The target is the HTH HARE-type domain-containing protein from Planctomycetes bacterium ADurb.Bin126.

Target sequence: MPTDPAVVDKLEQLAAAIAGYADPRRASDEWKQVYKLLQKTDLPSAQIAGAVGMRDPARLAGAIEAIRTPVEAPPPVEPPNADVCRKAFQAFRKRLELTTLDEESTLGHGPLSKGAGHAVAAIVPPNEWPEPVWQELVRQGKLRHIGRGFYALAK

Starting minibinder: GYLYIKMLDGTIEVPKKYKKELKKLLKILKEIRKYLMILVEKYGFKNSEYVPKVAFFIDGIEEALENN

Modelled complex:
Amino acid sequence: MPTDPAVVDKLEQLAAAIAGYADPRRASDEWKQVYKLLQKTDLPSAQIAGAVGMRDPARLAGAIEAIRTPVEAPPPVEPPNADVCRKAFQAFRKRLELTTLDEESTLGHGPLSKGAGHAVAAIVPPNEWPEPVWQELVRQGKLRHIGRGFYALAK
Amino acid sequence: GYLYIKMLDGTIEVPKKYKKELKKLLKILKEIRKYLMILVEKYGFKNSEYVPKVAFFIDGIEEALENN
Repeated sequence: MPTDPAVVDKLEQLAAAIAGYADPRRASDEWKQVYKLLQKTDLPSAQIAGAVGMRDPARLAGAIEAIRTPVEAPPPVEPPNADVCRKAFQAFRKRLELTTLDEESTLGHGPLSKGAGHAVAAIVPPNEWPEPVWQELVRQGKLRHIGRGFYALAK
Repeated sequence: GYLYIKMLDGTIEVPKKYKKELKKLLKILKEIRKYLMILVEKYGFKNSEYVPKVAFFIDGIEEALENN
């Protein structure tokens, strides 16, 4: 989704104006305009925070270059096939097993270490597979989505 | 008299007699910005919009203090 060239042009004008200050942090009105324009783009909010929130002209220049470069399409989300789902489920179970061992060595205060005994442990699944794979495993009845990116075995 | 602190979305009026408290608040806000950015960059904190909001609050306070 291309950013409007007028937005990019205005951001470049503002970056030049900010560079003209002896102290770029003093360009408060310019930084306000930069913030409003960057919010209209697909730039990640963390990158906006680094450029604008930290008053960093170098990060602003990088943000403008990122906006000019077409966002690389995320890897195609193929419909999950059985082999992919099987491998993902095996990896989930292995990570859950390793996470359970770690919780036994720590205080039982987190959501994963709640004193429900062996009922269910929830983890963030391995990031090697995209979210549709985990959702498919939920539809298959092998996982449950607990929320906030946490999944558990359905039992 | 008042100090006029320009914010992202408005202006706050603070009596000049609280100038010392504002200087203390400024120090705290700079620490908050620092640690919020650490949370965003190193720990994936998703509410990153607070970093710019705190930065504009810092700017407003600094500008108000410098103009008096």

Every structure and outcome here reflects a computed view of the interface, not a laboratory measurement.

## Variant 1: E49->K and P52->D

On the binder's second helix, E49 grazed target Y35, while P52 rested against target Y35, A49 and G53. Predictions for E49->K with P52->D showed essentially unaltered binding, so the starting design remained the incumbent.

K49 stayed peripheral. D52 still met target Y35 and A49 and hydrogen-bonded to the G53 backbone, perhaps offsetting a lost backbone bond between binder M7 and target K32.

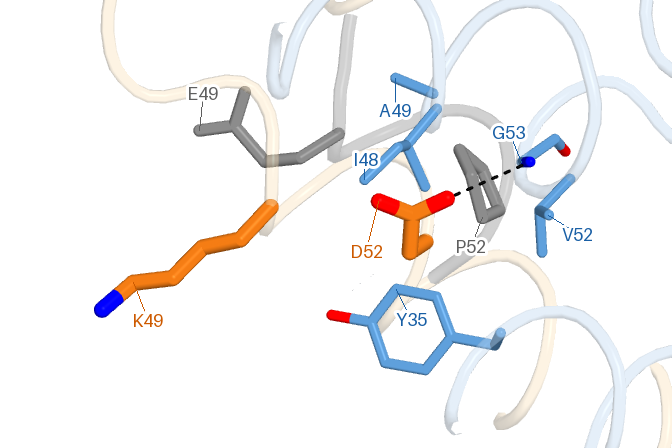
P52->D and E49->K, with old side chains gray, new ones orange, and target residues including Y35, A49 and G53 blue. Throughout, dashed lines are the polar contacts of just the one model drawn; the text goes by what most predictions agree on, which may be fewer bonds.

## Variant 2: E41->D and V51->A

Binder E41, on the first helix, formed a salt bridge with target R59, and binder V51 touched target A49 and G53. In predicted binding, the E41->D, V51->A variant was severely impaired.

D41 preserved the bridge, but A51 only brushed target G53. Lost nonpolar packing was the likelier cause, although neither edit was tested alone.

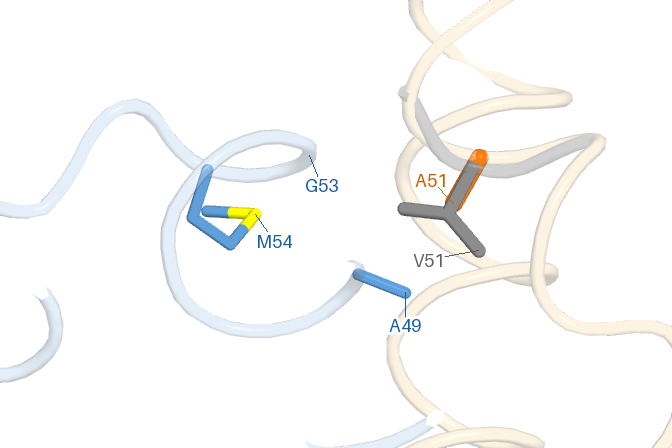
V51->A beside target A49, G53 and M54.

## Variant 3: F56->V

Binder F56, on the second helix, nestled among target W31, K32, Y35, V52 and R55. Owing to F56->V, the modelled complex weakened.

V56 reached only target K32. A short, branched side chain apparently could not fill the space the ring had occupied.

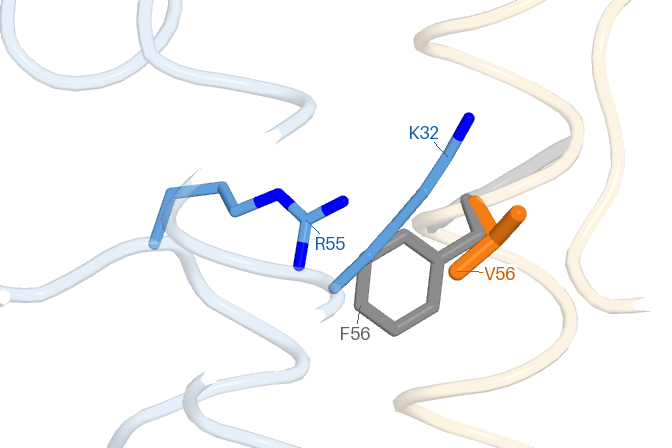
F56->V near target K32 and R55, with the old binder laid onto the new pose.

## Variant 4: V51->I and A55->Y

Binder V51 and A55, a helical turn apart, both lay against target G53. Edited by V51->I and A55->Y, the binder was expected to bind far less strongly.

No reliable bound arrangement emerged. Glycine lets a partner approach its backbone closely, so larger side chains may have lacked room.

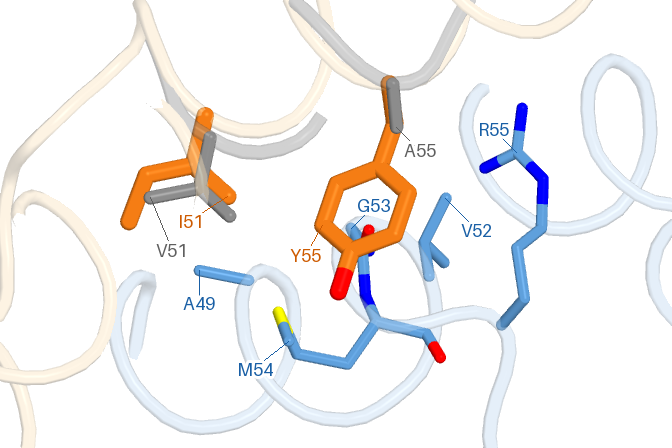
A55->Y and V51->I laid onto the earlier pose, near target A49, G53 and M54.

## Variant 5: D59->Q

Binder D59, on the second helix, hydrogen-bonded to target S28 and formed a salt bridge with target R55. The prediction for D59->Q was impaired binding.

Q59 touched and hydrogen-bonded to both partners, but its neutral amide probably could not repay the loss of the charge pair.

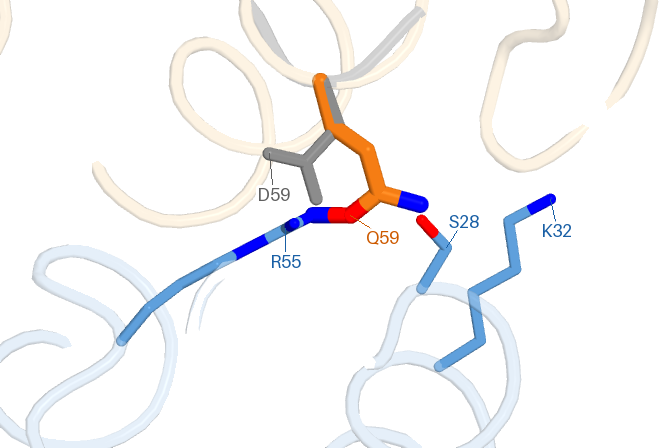
D59->Q near target S28 and R55, with the old binder laid onto the new pose.

## Variant 6: D59->Y

The same binder aspartate, partner to target S28 and R55, was next replaced by tyrosine. In computed binding, the D59->Y variant was improved, and it became the incumbent.

Y59 lay against target R25 and R55, while binder E63 took over hydrogen bonding to target S28. Since the E63 bond had also appeared with glutamine, the gain more plausibly came from the ring, whose flat face suits arginine side chains.

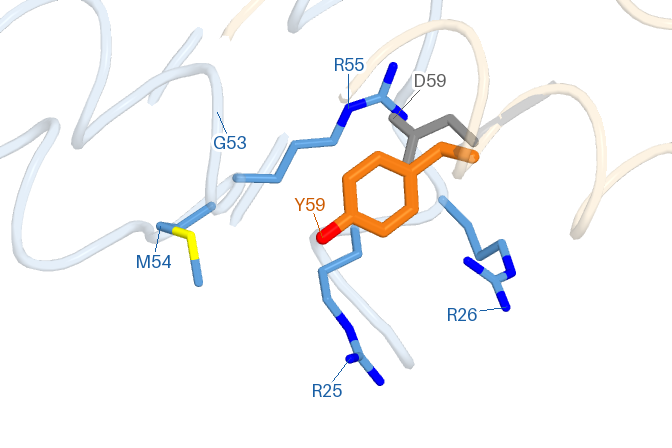
D59->Y near target R25 and R55, with the old binder laid onto the new pose.

## Variant 7: E66->S

Near the end of the second helix, binder E66 formed a salt bridge with target R26. With E66->S, the predicted complex weakened.

S66 scarcely reached the arginine, and binder E62 lost its own bridge to it. The long acidic side chain seemed to help secure this end of the helix.

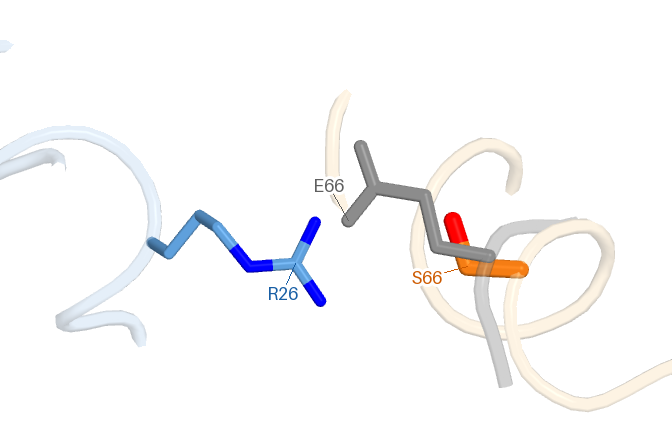
E66->S beside target R26.

## Variant 8: E41->Y and E49->L

Binder E41 paired with target R59, whereas binder E49 only skimmed target Y35. After E41->Y and E49->L, the binder was predicted to bind much less strongly.

It could not be placed with confidence. Removing the salt bridge or adding bulk at position 41 might explain this, but the edits were not separated.

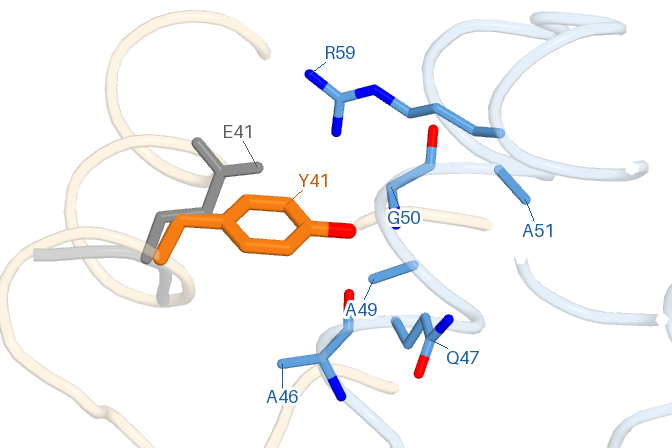
E41->Y laid onto the earlier pose, near target A46, G50 and R59.

## Variant 9: V40->G and E66->I

Binder V40, on the first helix, touched target A46, and binder E66 paired with target R26. Calculations for V40->G with E66->I indicated impaired binding.

G40 made no consistent contact, I66 met target R26 without a complementary charge, and binder S48 lost its hydrogen bonds to target S45. Either edit could have contributed, and glycine also tends to destabilize helices.

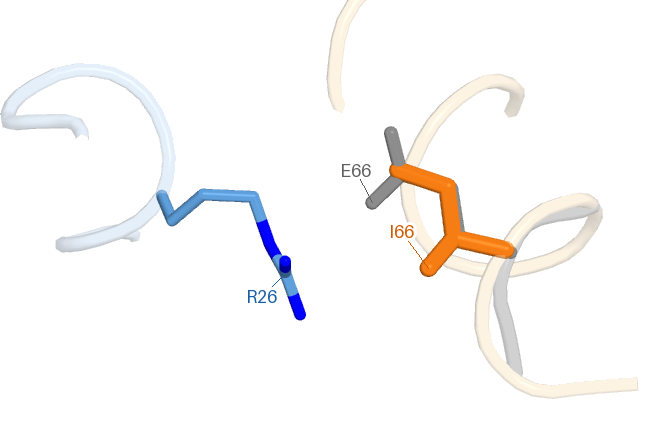
E66->I beside target R26, with the old binder laid onto the new pose.

## Variant 10: A55->L

The methyl group of binder A55 sat against target G53. In modelled binding, the A55->L variant was greatly impaired.

No dependable pose was found. This single edit reinforced the inference from variant 4 that position 55 had little room for bulk.

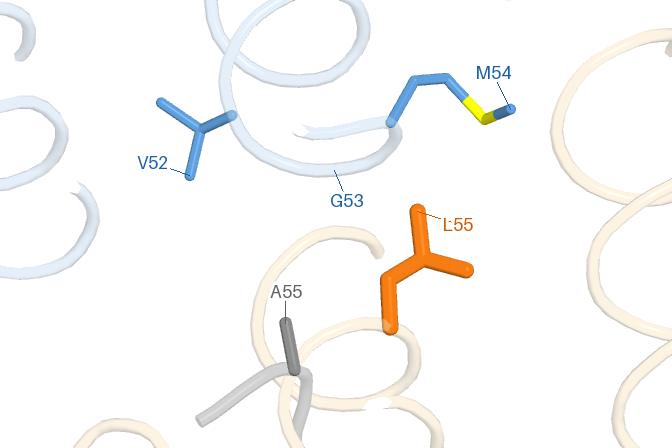
A55->L beside target V52, G53 and M54.

## Variant 11: Y59->L

Binder Y59 leaned on target R25 and R55. As a result of Y59->L, the computed complex weakened sharply.

L59 touched target S28 and R55 but missed R25, and the bridge from binder E62 to target R26 disappeared. Hydrophobicity alone seemed a poor substitute for the reach and flatness of tyrosine.

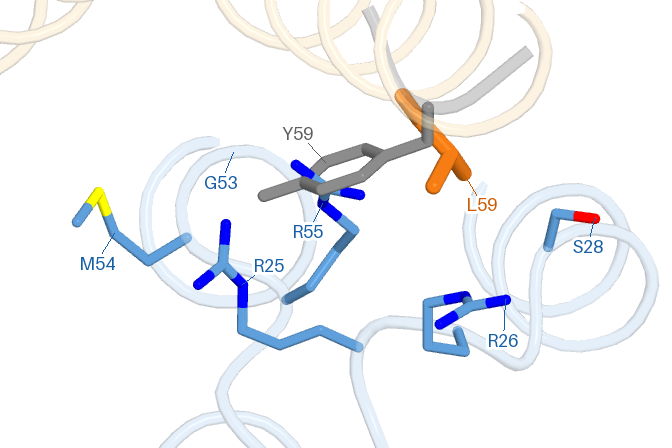
Y59->L among target R25, S28 and R55.

## Variant 12: M37->K and S48->D

Binder M37, on the first helix, contacted target G50, and binder S48, on the second, hydrogen-bonded to target S45. Carrying M37->K and S48->D, the binder was expected to bind far more weakly.

There was no trustworthy pose to explain why. Both edits introduced charges opposite uncharged residues, where shedding water may have been costly.

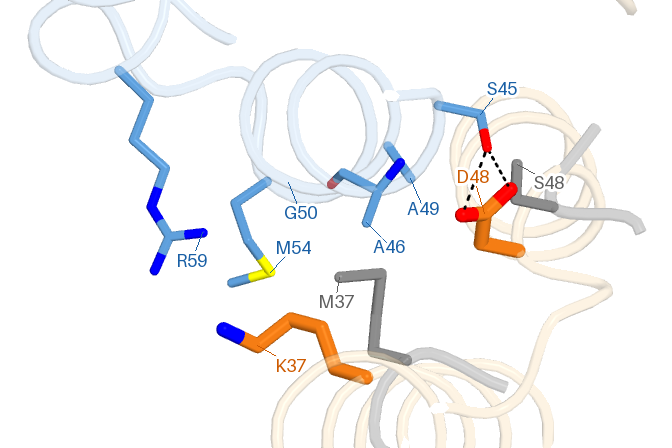
S48->D and M37->K near target S45, A46, G50 and M54.

## Variant 13: A55->L and F56->L

Binder A55 faced target G53, while binder F56 occupied the patch around target W31 and K32. The forecast for A55->L with F56->L was severely impaired binding.

The binder's placement was uncertain. Because A55->L had been so damaging alone, the result revealed little about leucine at position 56.

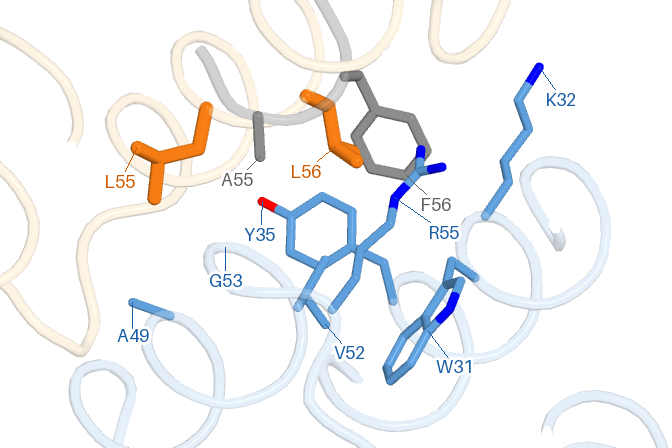
F56->L and A55->L laid onto the earlier pose, near target W31, K32 and G53.

## Variant 14: M37->L and P52->V

In the incumbent, M37 touched target G50, and P52 touched target Y35 and A49. In predicted binding, the M37->L, P52->V variant was improved, and both edits were carried forward.

L37 now met target M54, binder V52 met target Y35 and V52, and binder Y59 gained a hydrogen bond to the target M54 backbone. A better nonpolar fit was plausible, though neither edit could be credited alone.

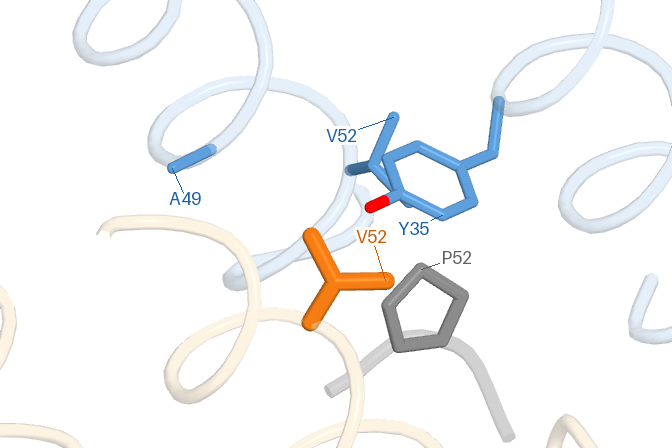
Binder P52->V beside target Y35, A49 and V52.

## Variant 15: V52->P and Y59->D

Binder V52 contacted target Y35 and V52, while binder Y59 engaged target R25, M54 and R55. Owing to the reversions V52->P and Y59->D, the modelled complex weakened greatly.

P52 returned to target Y35 and A49. D59 regained its bridge to target R55 but gave up R25 and M54, and binder R33 lost hold of target G53 and M54. The charge pair apparently could not cover these losses.

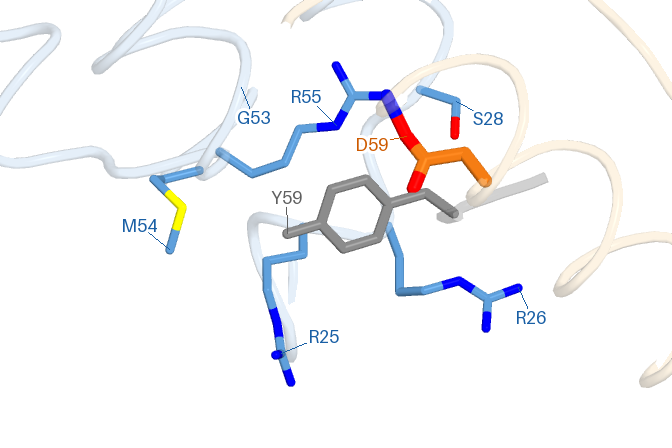
Y59->D among target R25, M54 and R55.

## Variant 16: K46->R

Binder K46, in the loop between the helices, made only glancing contact with target S45, E131 and G149. Edited by K46->R, the binder was predicted to bind about as strongly, and the incumbent stood.

R46 formed a salt bridge with target E131, but binder E63 lost contact with target R26 and S28. The changes may have cancelled, or an exposed bridge may have been worth little.

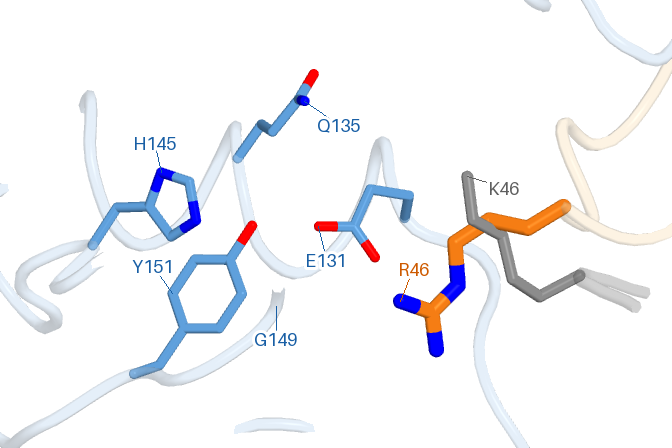
K46->R near target E131 and G149.

## Variant 17: S48->T and A55->G

Binder S48 touched and hydrogen-bonded to target S45, and binder A55 rested on target G53. Predictions for S48->T with A55->G showed improved binding, making this variant the incumbent.

T48 lay against target S45 without the hydrogen bonds, and G55 hardly met target G53. Binder F56 gained packing against target V52, as did binder Y59 against target M54. Removing the methyl group may have let the helix settle, but the contribution of each edit was unresolved.

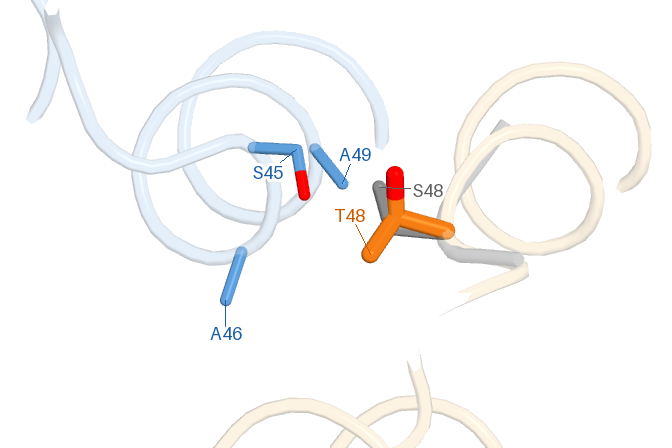
S48->T near target S45 and A46, with the old binder laid onto the new pose.

## Variant 18: T48->D and V52->P

Binder T48 abutted target S45, while binder V52 contacted target Y35, A49 and V52. In computed binding, the T48->D, V52->P variant was impaired.

Both new residues kept these partners, and D48 added a hydrogen bond to target S45, so the contacts did not explain the decline.

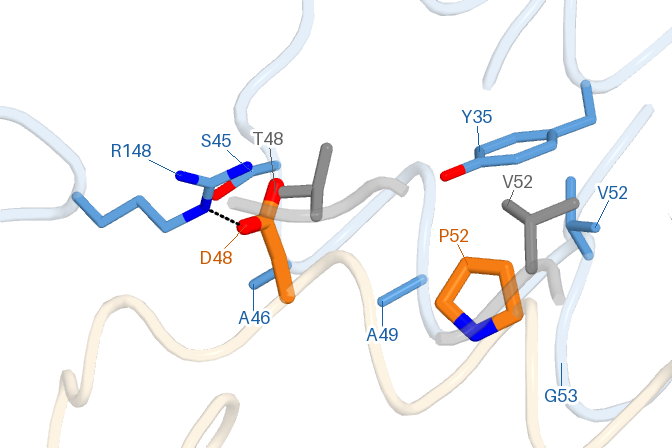
Binder V52->P and T48->D near target Y35, S45 and A49.

## What the predictions favored

The best design was variant 17, which carried M37->L, S48->T, P52->V, A55->G and D59->Y. It was predicted to bind far better than the starting design, with a confidently modelled interface.

Final sequence: GYLYIKMLDGTIEVPKKYKKELKKLLKILKEIRKYLLILVEKYGFKNTEYVVKVGFFIYGIEEALENN

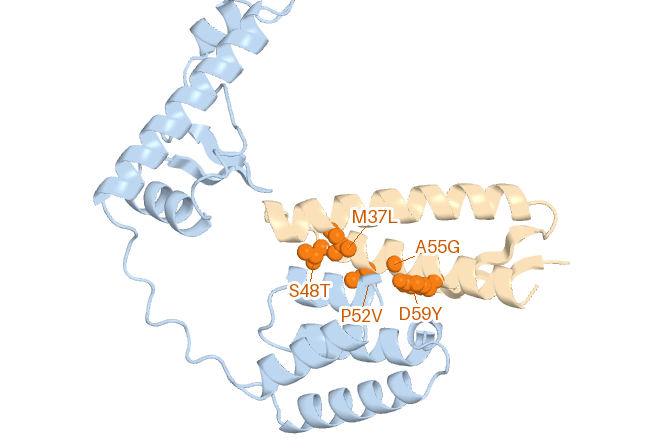
The final complex, with the target pale blue, the binder pale orange and side chains that differ from the start as orange spheres.

The predictions favored a binder whose second helix lay close across target G53, anchored by aromatic residues. Binder F56 filled the patch around target W31 and K32, and binder Y59 lay against target R25 and R55. Every nonaromatic alternative tested alone at these positions fared worse.

Around them, modest nonpolar side chains suited binder positions 37, 40, 51 and 52, which together covered target Y35, A46, A49, V52 and M54. Binder position 55 needed to stay very small, with glycine favored in combination with threonine at 48. At the edges, binder E41 met target R59, and binder E62 and E66 met target R26.

The predictions argued most directly against adding bulk at binder position 55, removing either ring, or losing the acid at 66. Paired edits suggested, less certainly, avoiding lysine at 37, tyrosine at 41, aspartate at 48, proline at 52 and smaller residues at 40 or 51.